# Binder design review: a minibinder against a putative pterin-4-alpha-carbinolamine dehydratase

The site on this putative pterin-4-alpha-carbinolamine dehydratase from Alphaproteobacteria posed a mixed chemical problem: aromatic and aliphatic side chains, which favor burial, shared a helical surface with serines and glutamates, which need water or polar partners. All structures and binding effects described here were predicted by a model, not measured in experiments.

Target sequence: MTNNNSVKLKNIEIKKLVSHLNGWTLDQEYKAIIKSFVFKDFEEAFSWMISISSIAEEMNHHPEWKNVYNKVDVLLSTHDVLGLTKKDFLLAKLMDKEFEK

Starting binder, a 94-residue helical design: STIERRLRIAIKLSAQQLKQLIAYFKKKGLSPKQIEKEIKKYIRWFIRIFKKYIKFLGKKSGNISKKLARNSIKKLIKALKQVYKDWLKEVAKQ

In silico complex, binder last:
Amino acid sequence: MTNNNSVKLKNIEIKKLVSHLNGWTLDQEYKAIIKSFVFKDFEEAFSWMISISSIAEEMNHHPEWKNVYNKVDVLLSTHDVLGLTKKDFLLAKLMDKEFEK
Amino acid sequence: STIERRLRIAIKLSAQQLKQLIAYFKKKGLSPKQIEKEIKKYIRWFIRIFKKYIKFLGKKSGNISKKLARNSIKKLIKALKQVYKDWLKEVAKQ
């Protein structure tokens, strides 16, 4: 059974997927998407990070991120393919969904 | 198990974030006494949030053994207290 969520995306597919996201920036080499999330305070940021960690474990796909008090800087990429996959975009959507709660 | 891995990740994240909070408070100009008060407050908060996370994982993935829960909480407390001890050593050097 082929899993298209783990296949390296072509640049035209990446451009289309990024255009449907809000606030995510594509890097110059089309290998990562980046977003900063700003919360009311540390407690909200950390609670969100814990929620995302549970989702990431379910997907077996984890973000690169850094938290400074109320800000979480996120980078999503798929190292196995040296690029982006549908998992990166699925996780991005779930991060946005959890943030908008 | 997946639950054990998730608990280890949450422990590591909590300790890392307490370190980041301390660095943040230093940048904001809080005194060592003010920072100590914040550390103690956040240690209690991290423990409370971690217990809620255990309940969440139990509902989603089935029962979590009482032994695993207790041992994981002990590990969290140990990790958070180590961050506090390391901070005390840094303050003593100043």

Each step edited the current lead, initially this starting binder, and was judged against it.

## 1. L13Q and Y24N

In helix 1, L13 rested against target F46, M49 and I50, and Y24 against target V68 and Y69. The modelled interface deteriorated sharply, leaving no reliable pose. Both polar replacements probably sacrificed hydrophobic burial, though their effects could not be separated.

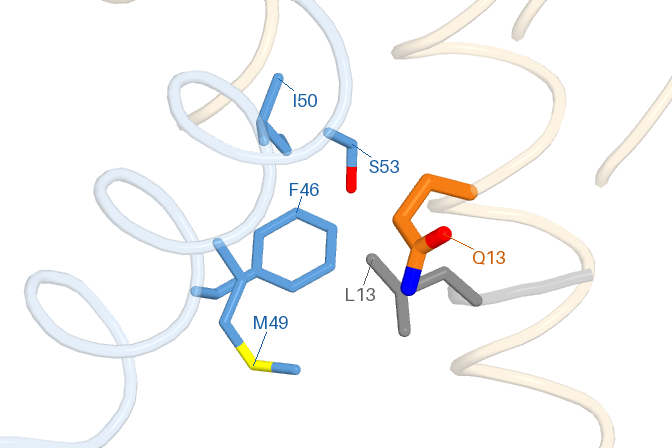
L13Q is shown near target F46, M49, I50 and S53, with the old side chain gray, the new one orange and target residues blue. Each close-up shows one of several predicted models, with close polar atoms joined by dashes; only those that persist from model to model count as bonds in the text.

## 2. R5Y and Q17N

On the same helix, R5 formed a salt bridge with target E57, while Q17 met target F42, F46 and N67. The variant was less likely to bind, by the model, and its placement was uncertain. Losing the charge pair may have contributed.

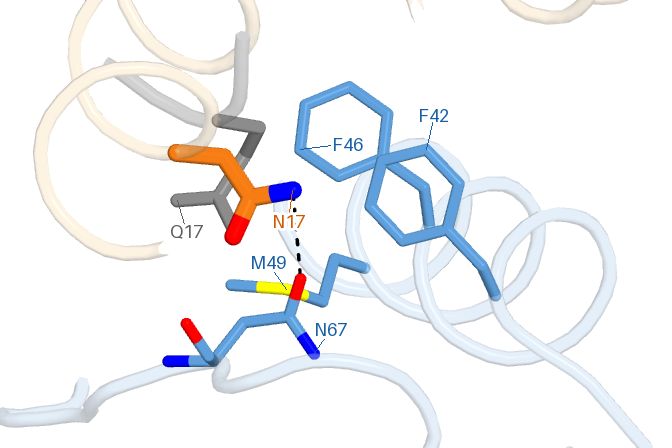
Q17N is shown with target F42, F46, M49 and N67.

## 3. T2L and R6K

Early in helix 1, T2 had no lasting contact and R6 only grazed target S54, E57 and E58. The modelled interface improved greatly, and both edits entered the current lead. L2 lay against target E57, while K6 engaged all three residues, hydrogen-bonding to S54 and pairing with E58. Binder Y53 also reached target S54. Together the edits seemingly anchored this end of the helix.

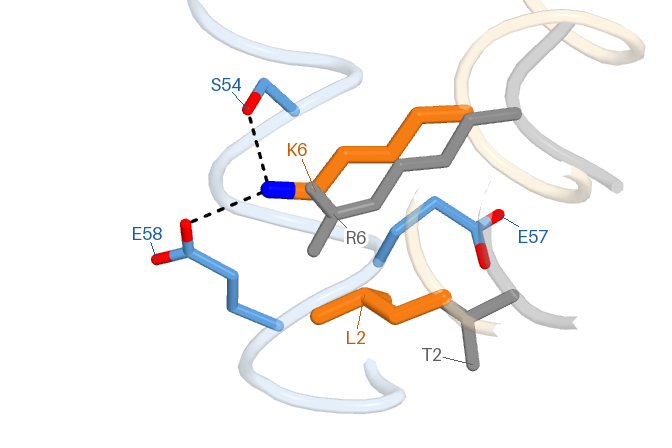
R6K and T2L appear beside target S54, E57 and E58.

## 4. Q17I, Q20R and L57S

Q17 contacted target F42 and F46 and hydrogen-bonded to N67. Q20 brushed target N67 and V68, and helix 2's L57 brushed target S54. The combination was predicted to be strongly deleterious. I17 exchanged target N67 for M49, R20 made only glancing contacts, S57 made no steady ones, and binder Y42 lost target E43. The forfeited hydrogen bonds may explain part of the cost.

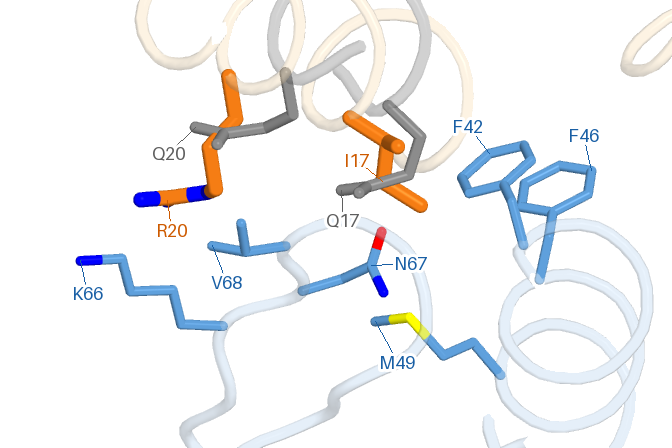
Q17I and Q20R are drawn with target F42, F46, M49, K66, N67 and V68.

## 5. S14Y and Y42K

S14 in helix 1 skimmed target F46; Y42 in helix 2 leaned on target F42 and hydrogen-bonded to E43. The modelled interaction got much weaker, with no dependable pose. Tyrosine may have crowded position 14, or lysine may have poorly replaced the ring at 42.

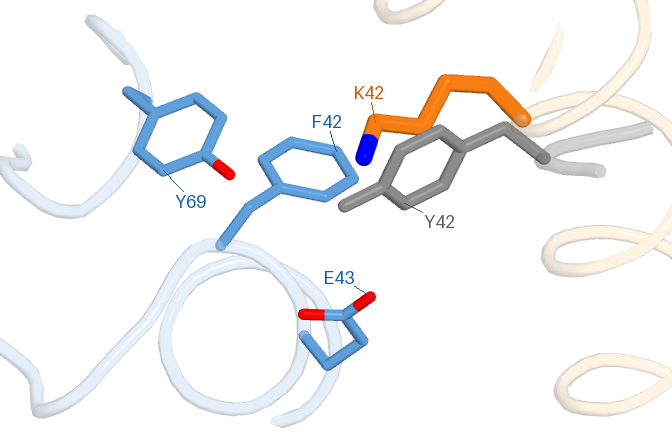
Y42K is shown with target F42, E43 and Y69.

## 6. A10W and Q17Y

Helix 1's A10 lightly touched target I50, and Q17 sat against target F42, F46 and N67. These edits were expected to reduce affinity severely. No clear pose emerged, but two large rings plausibly overfilled the space between the proteins.

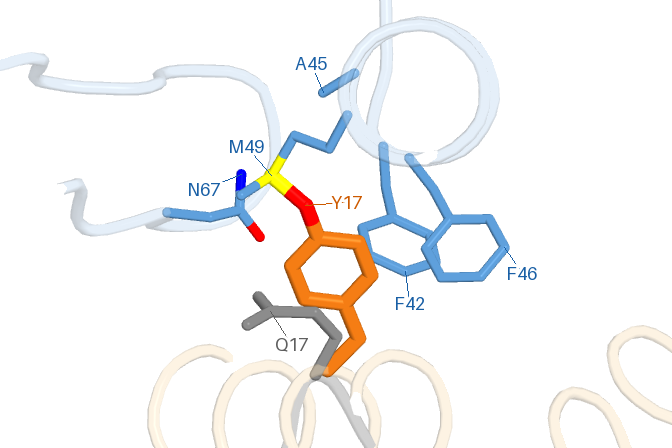
Q17Y appears among target F42, A45, F46, M49 and N67.

## 7. S14A, K74R and K75A

S14 grazed target F46, while the two helix 3 lysines had no steady target partners. By the model, this variant was far less likely to bind and could not be placed reliably. The contacts did not explain so large an effect.

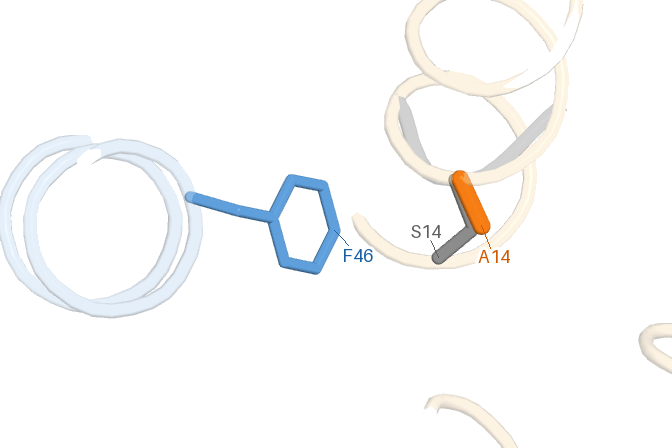
S14A is shown near target F46, with the variant laid onto the earlier design's pose.

## 8. L13S and I49R

L13 covered target F46, M49 and I50, and helix 2's I49 just reached target F46. The modelled interface deteriorated badly, and the pose became uncertain. Removing leucine and bringing a charge toward this nonpolar patch were both plausible causes.

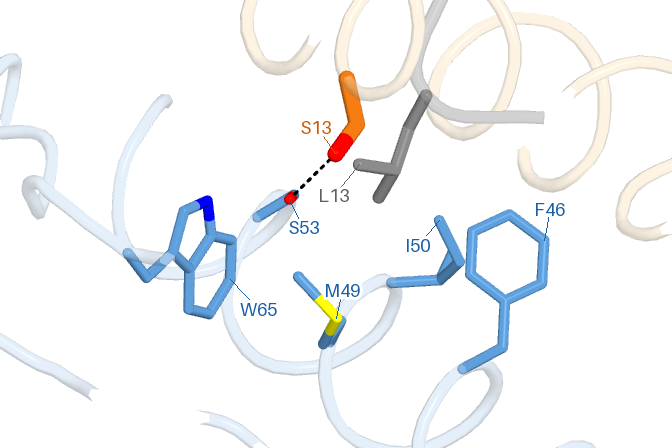
L13S is drawn with target F46, M49, I50, S53 and W65.

## 9. F46W, Y53L and K60G

Along helix 2, binder F46 met target F42 and F46, Y53 met target I50 and S54, and K60 paired with target E58. The set was predicted to be highly deleterious and gave no trustworthy pose. Altered aromatic packing, the lost charge or glycine's helix-loosening tendency could each have mattered.

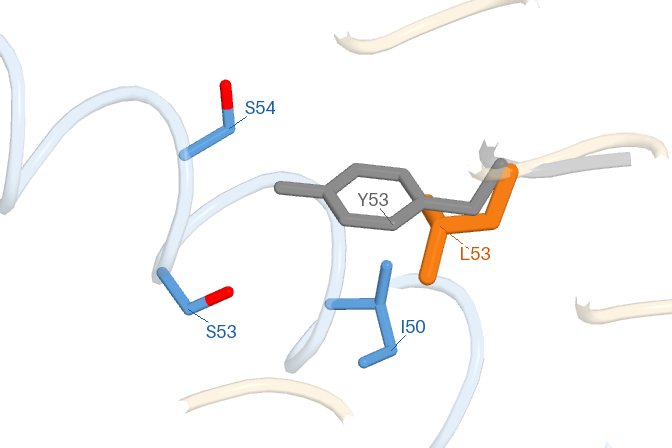
Y53L is shown near target I50, S53 and S54, with the variant laid onto the earlier design's pose.

## 10. R5N and A10L

R5 paired with target E57, and A10 lay at the edge of target I50. The modelled interaction weakened greatly, without a settled pose. As in steps 2 and 6, losing arginine 5 or enlarging alanine 10 was suspect, though neither was tested alone.

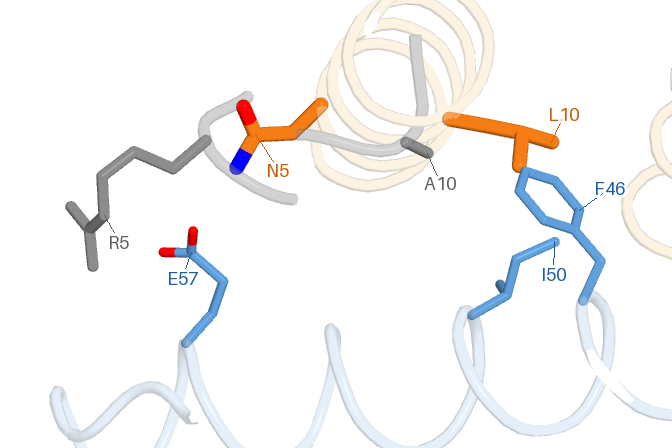
A10L and R5N appear with target F46, I50 and E57.

## 11. Y42M and I49V

Y42 engaged target F42 and E43, while I49 skimmed target F46. The pair was expected to reduce affinity substantially, and its placement was unreliable. Methionine lacks tyrosine's ring and hydroxyl, and valine is shorter than isoleucine, so hydrophobicity alone apparently did not suffice.

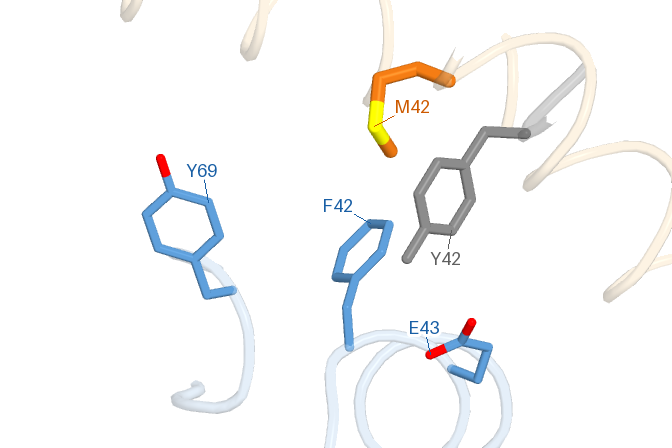
Y42M is shown beside target F42, E43 and Y69.

## 12. I3V and I49F

I3 in helix 1 had no regular target contact, and I49 only a marginal one with target F46. The edits were predicted to be beneficial, and both were carried forward. F49 spread across target F46, S47 and I50, although binder W45 lost target F42 and binder Y53 lost target S54. Since V3 stayed off the interface, the ring's broader coverage was the likelier cause.

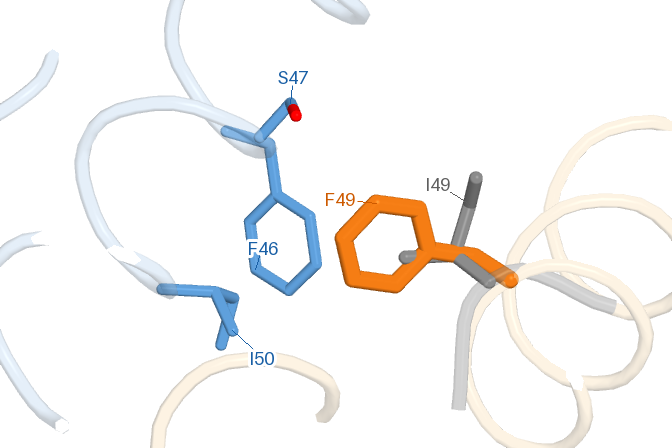
I49F is drawn with target F46, S47 and I50.

## 13. L21F, Y24I and W45R

In helix 1, L21 touched target F42 and Y69, and Y24 touched Y69; helix 2's W45 lay on target E43 and F46. The modelled interface deteriorated markedly. The binder shifted, leaving F21 with faint contacts, I24 on target K66 and R45 on target F42. Binder R5 and R8 found new salt bridges, but L2 lost target E57 and K6 lost target S54. The new charge pairs apparently could not replace the original fit.

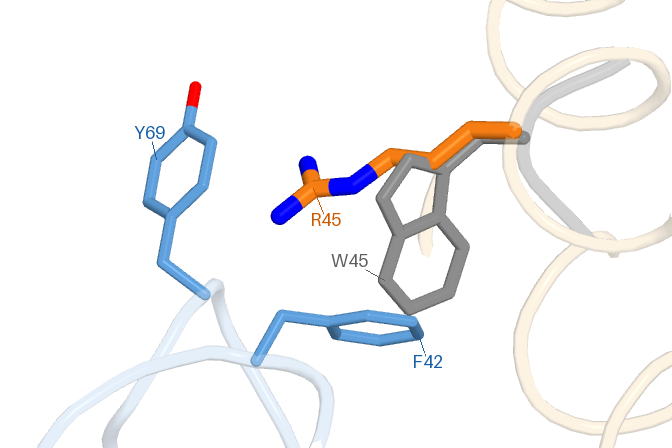
W45R is shown with target F42 and Y69, with the old binder laid onto the new pose.

## 14. L2V and S14L

L2 rested on target E57, and S14 brushed target F46. Binding became much less likely, by the model, with no convincing pose. Valine may have lacked reach. Every variant replacing S14 had fared poorly, including alanine, so crowding alone was an incomplete explanation.

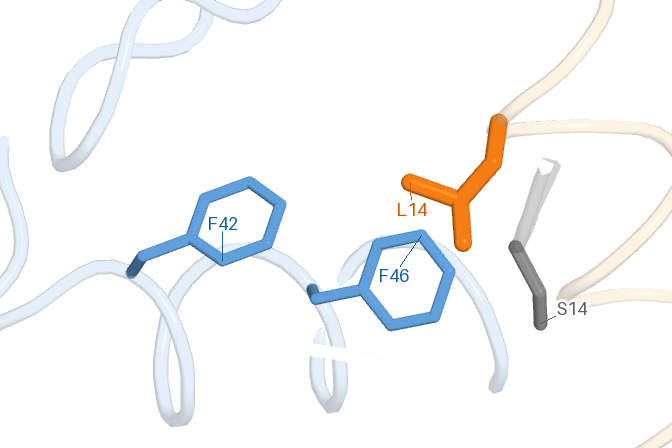
S14L appears near target F42 and F46.

## 15. I9T, Q17A and Q20T

In helix 1, I9 lay against target E57, Q17 met target F42 and F46 and hydrogen-bonded to N67, and Q20 grazed target N67 and V68. The modelled interaction got stronger, and all three edits joined the current lead. T9 hydrogen-bonded to target E57, A17 kept both phenylalanine contacts without the N67 bond, and T20 remained peripheral. Binder L13 gained target W65, while Y42 lost packing against target E43. A hydroxyl probably suited the glutamate better, and alanine may have allowed a closer fit.

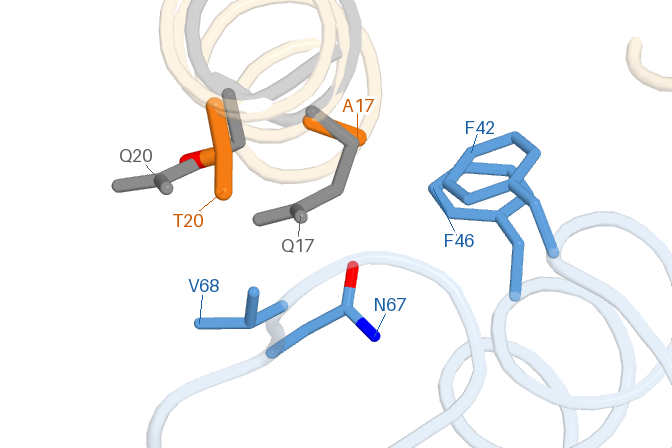
Q17A and Q20T are shown with target F42, F46, N67 and V68.

## 16. T20N and F49H

T20 skimmed target N67 and V68, and F49 covered target F46, S47 and I50. The pair was predicted to be neutral and was not kept. N20 hydrogen-bonded to target N67's backbone, H49 retained the ring's contacts and bonded to target S47, and binder Y53 regained target S54. The new bonds perhaps only repaid the cost of shedding water.

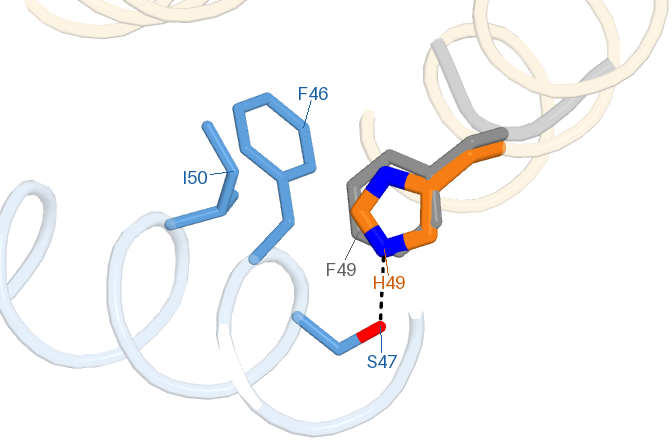
F49H is drawn with target F46, S47 and I50.

## 17. L2F and F46W

L2 lay against target E57 and E58, and binder F46 against target F42 and F46. The edits were expected to reduce affinity. Both larger residues kept the same partners, so the contacts offered no explanation, though the added bulk may have strained the fit.

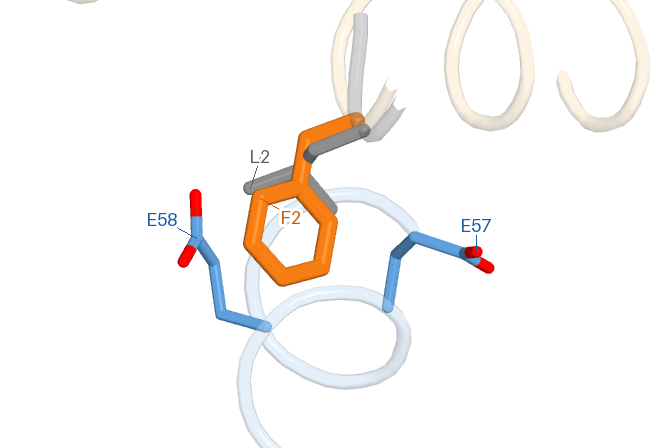
L2F appears beside target E57 and E58.

## 18. T9R, T20N and N71D

T9 hydrogen-bonded to target E57, T20 brushed target N67 and V68, and helix 3's N71 had no steady contact. The modelled interaction was about as strong as before, and the current lead stayed. R9 formed a salt bridge with target E57, N20 bonded to target N67's backbone, and D71 remained unengaged. Position 9 seemingly traded one useful polar contact for another.

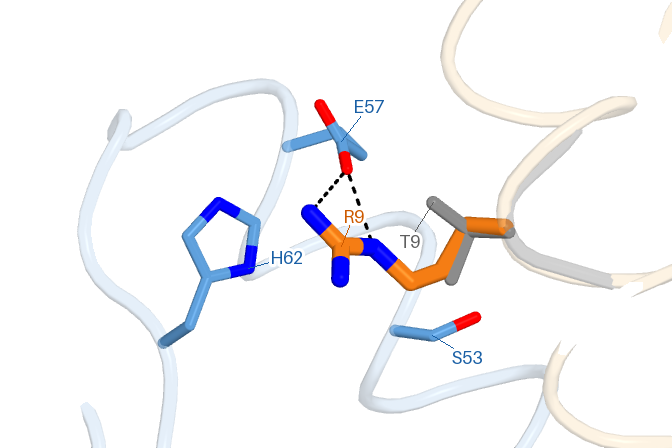
T9R is shown with target S53, E57 and H62.

## 19. K6S and F49H

K6 engaged target S54, E57 and E58, while F49 lay across target F46, S47 and I50. Expected affinity was essentially unchanged, and neither edit was kept. S6 only grazed target S54 and E57, but H49 added a hydrogen bond to target S47, and binder Y53 and K60 picked up target S54. These gains may have offset the lysine's loss.

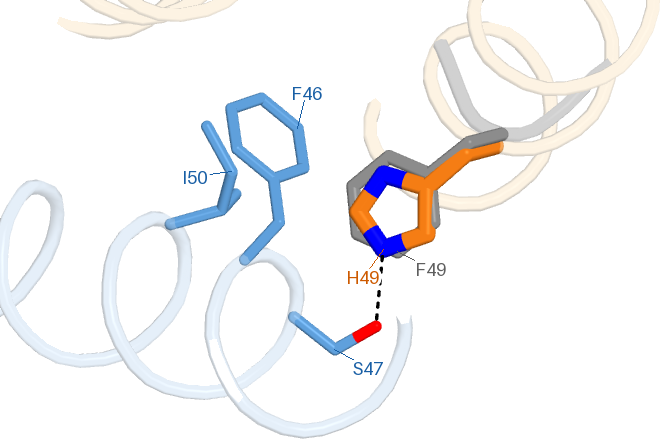
F49H appears alongside target F46, S47 and I50.

## The final design and the target's preferences

The best design came from step 15. It carried T2L, I3V, R6K, I9T, Q17A, Q20T and I49F, and was far more likely to bind than the start, by the model.

Final sequence: SLVERKLRTAIKLSAQALKTLIAYFKKKGLSPKQIEKEIKKYIRWFIRFFKKYIKFLGKKSGNISKKLARNSIKKLIKALKQVYKDWLKEVAKQ

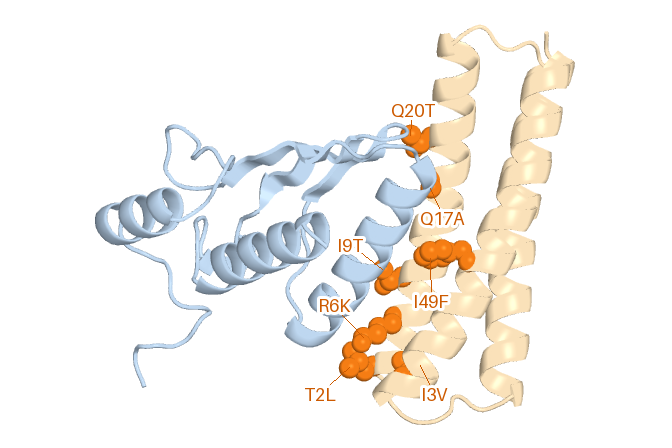
The final complex is shown with the target pale blue, the binder pale orange and side chains that differ from the start as orange spheres.

The predictions favored hydrophobic cover over target F42, F46 and I50, supplied by binder L13, A17 and L21 and the aromatic residues Y42, W45, F46, F49 and Y53, with Y24 on target Y69. Binder position 49 did best with a ring, either phenylalanine or histidine. Around target S54, E57 and E58, they favored binder L2, R5 and K6, plus a hydrogen-bond donor at 9, either threonine or arginine. K6 appeared replaceable when other contacts compensated.

The predictions argued against polar residues at binder position 13, bulk at 10 or 17, tryptophan at 46, and replacing R5, S14, Y24, Y42 or W45. Extra hydrogen bonds from positions 20 and 49 brought no clear predicted gain. Because every step combined edits, these single-position preferences remained inferences.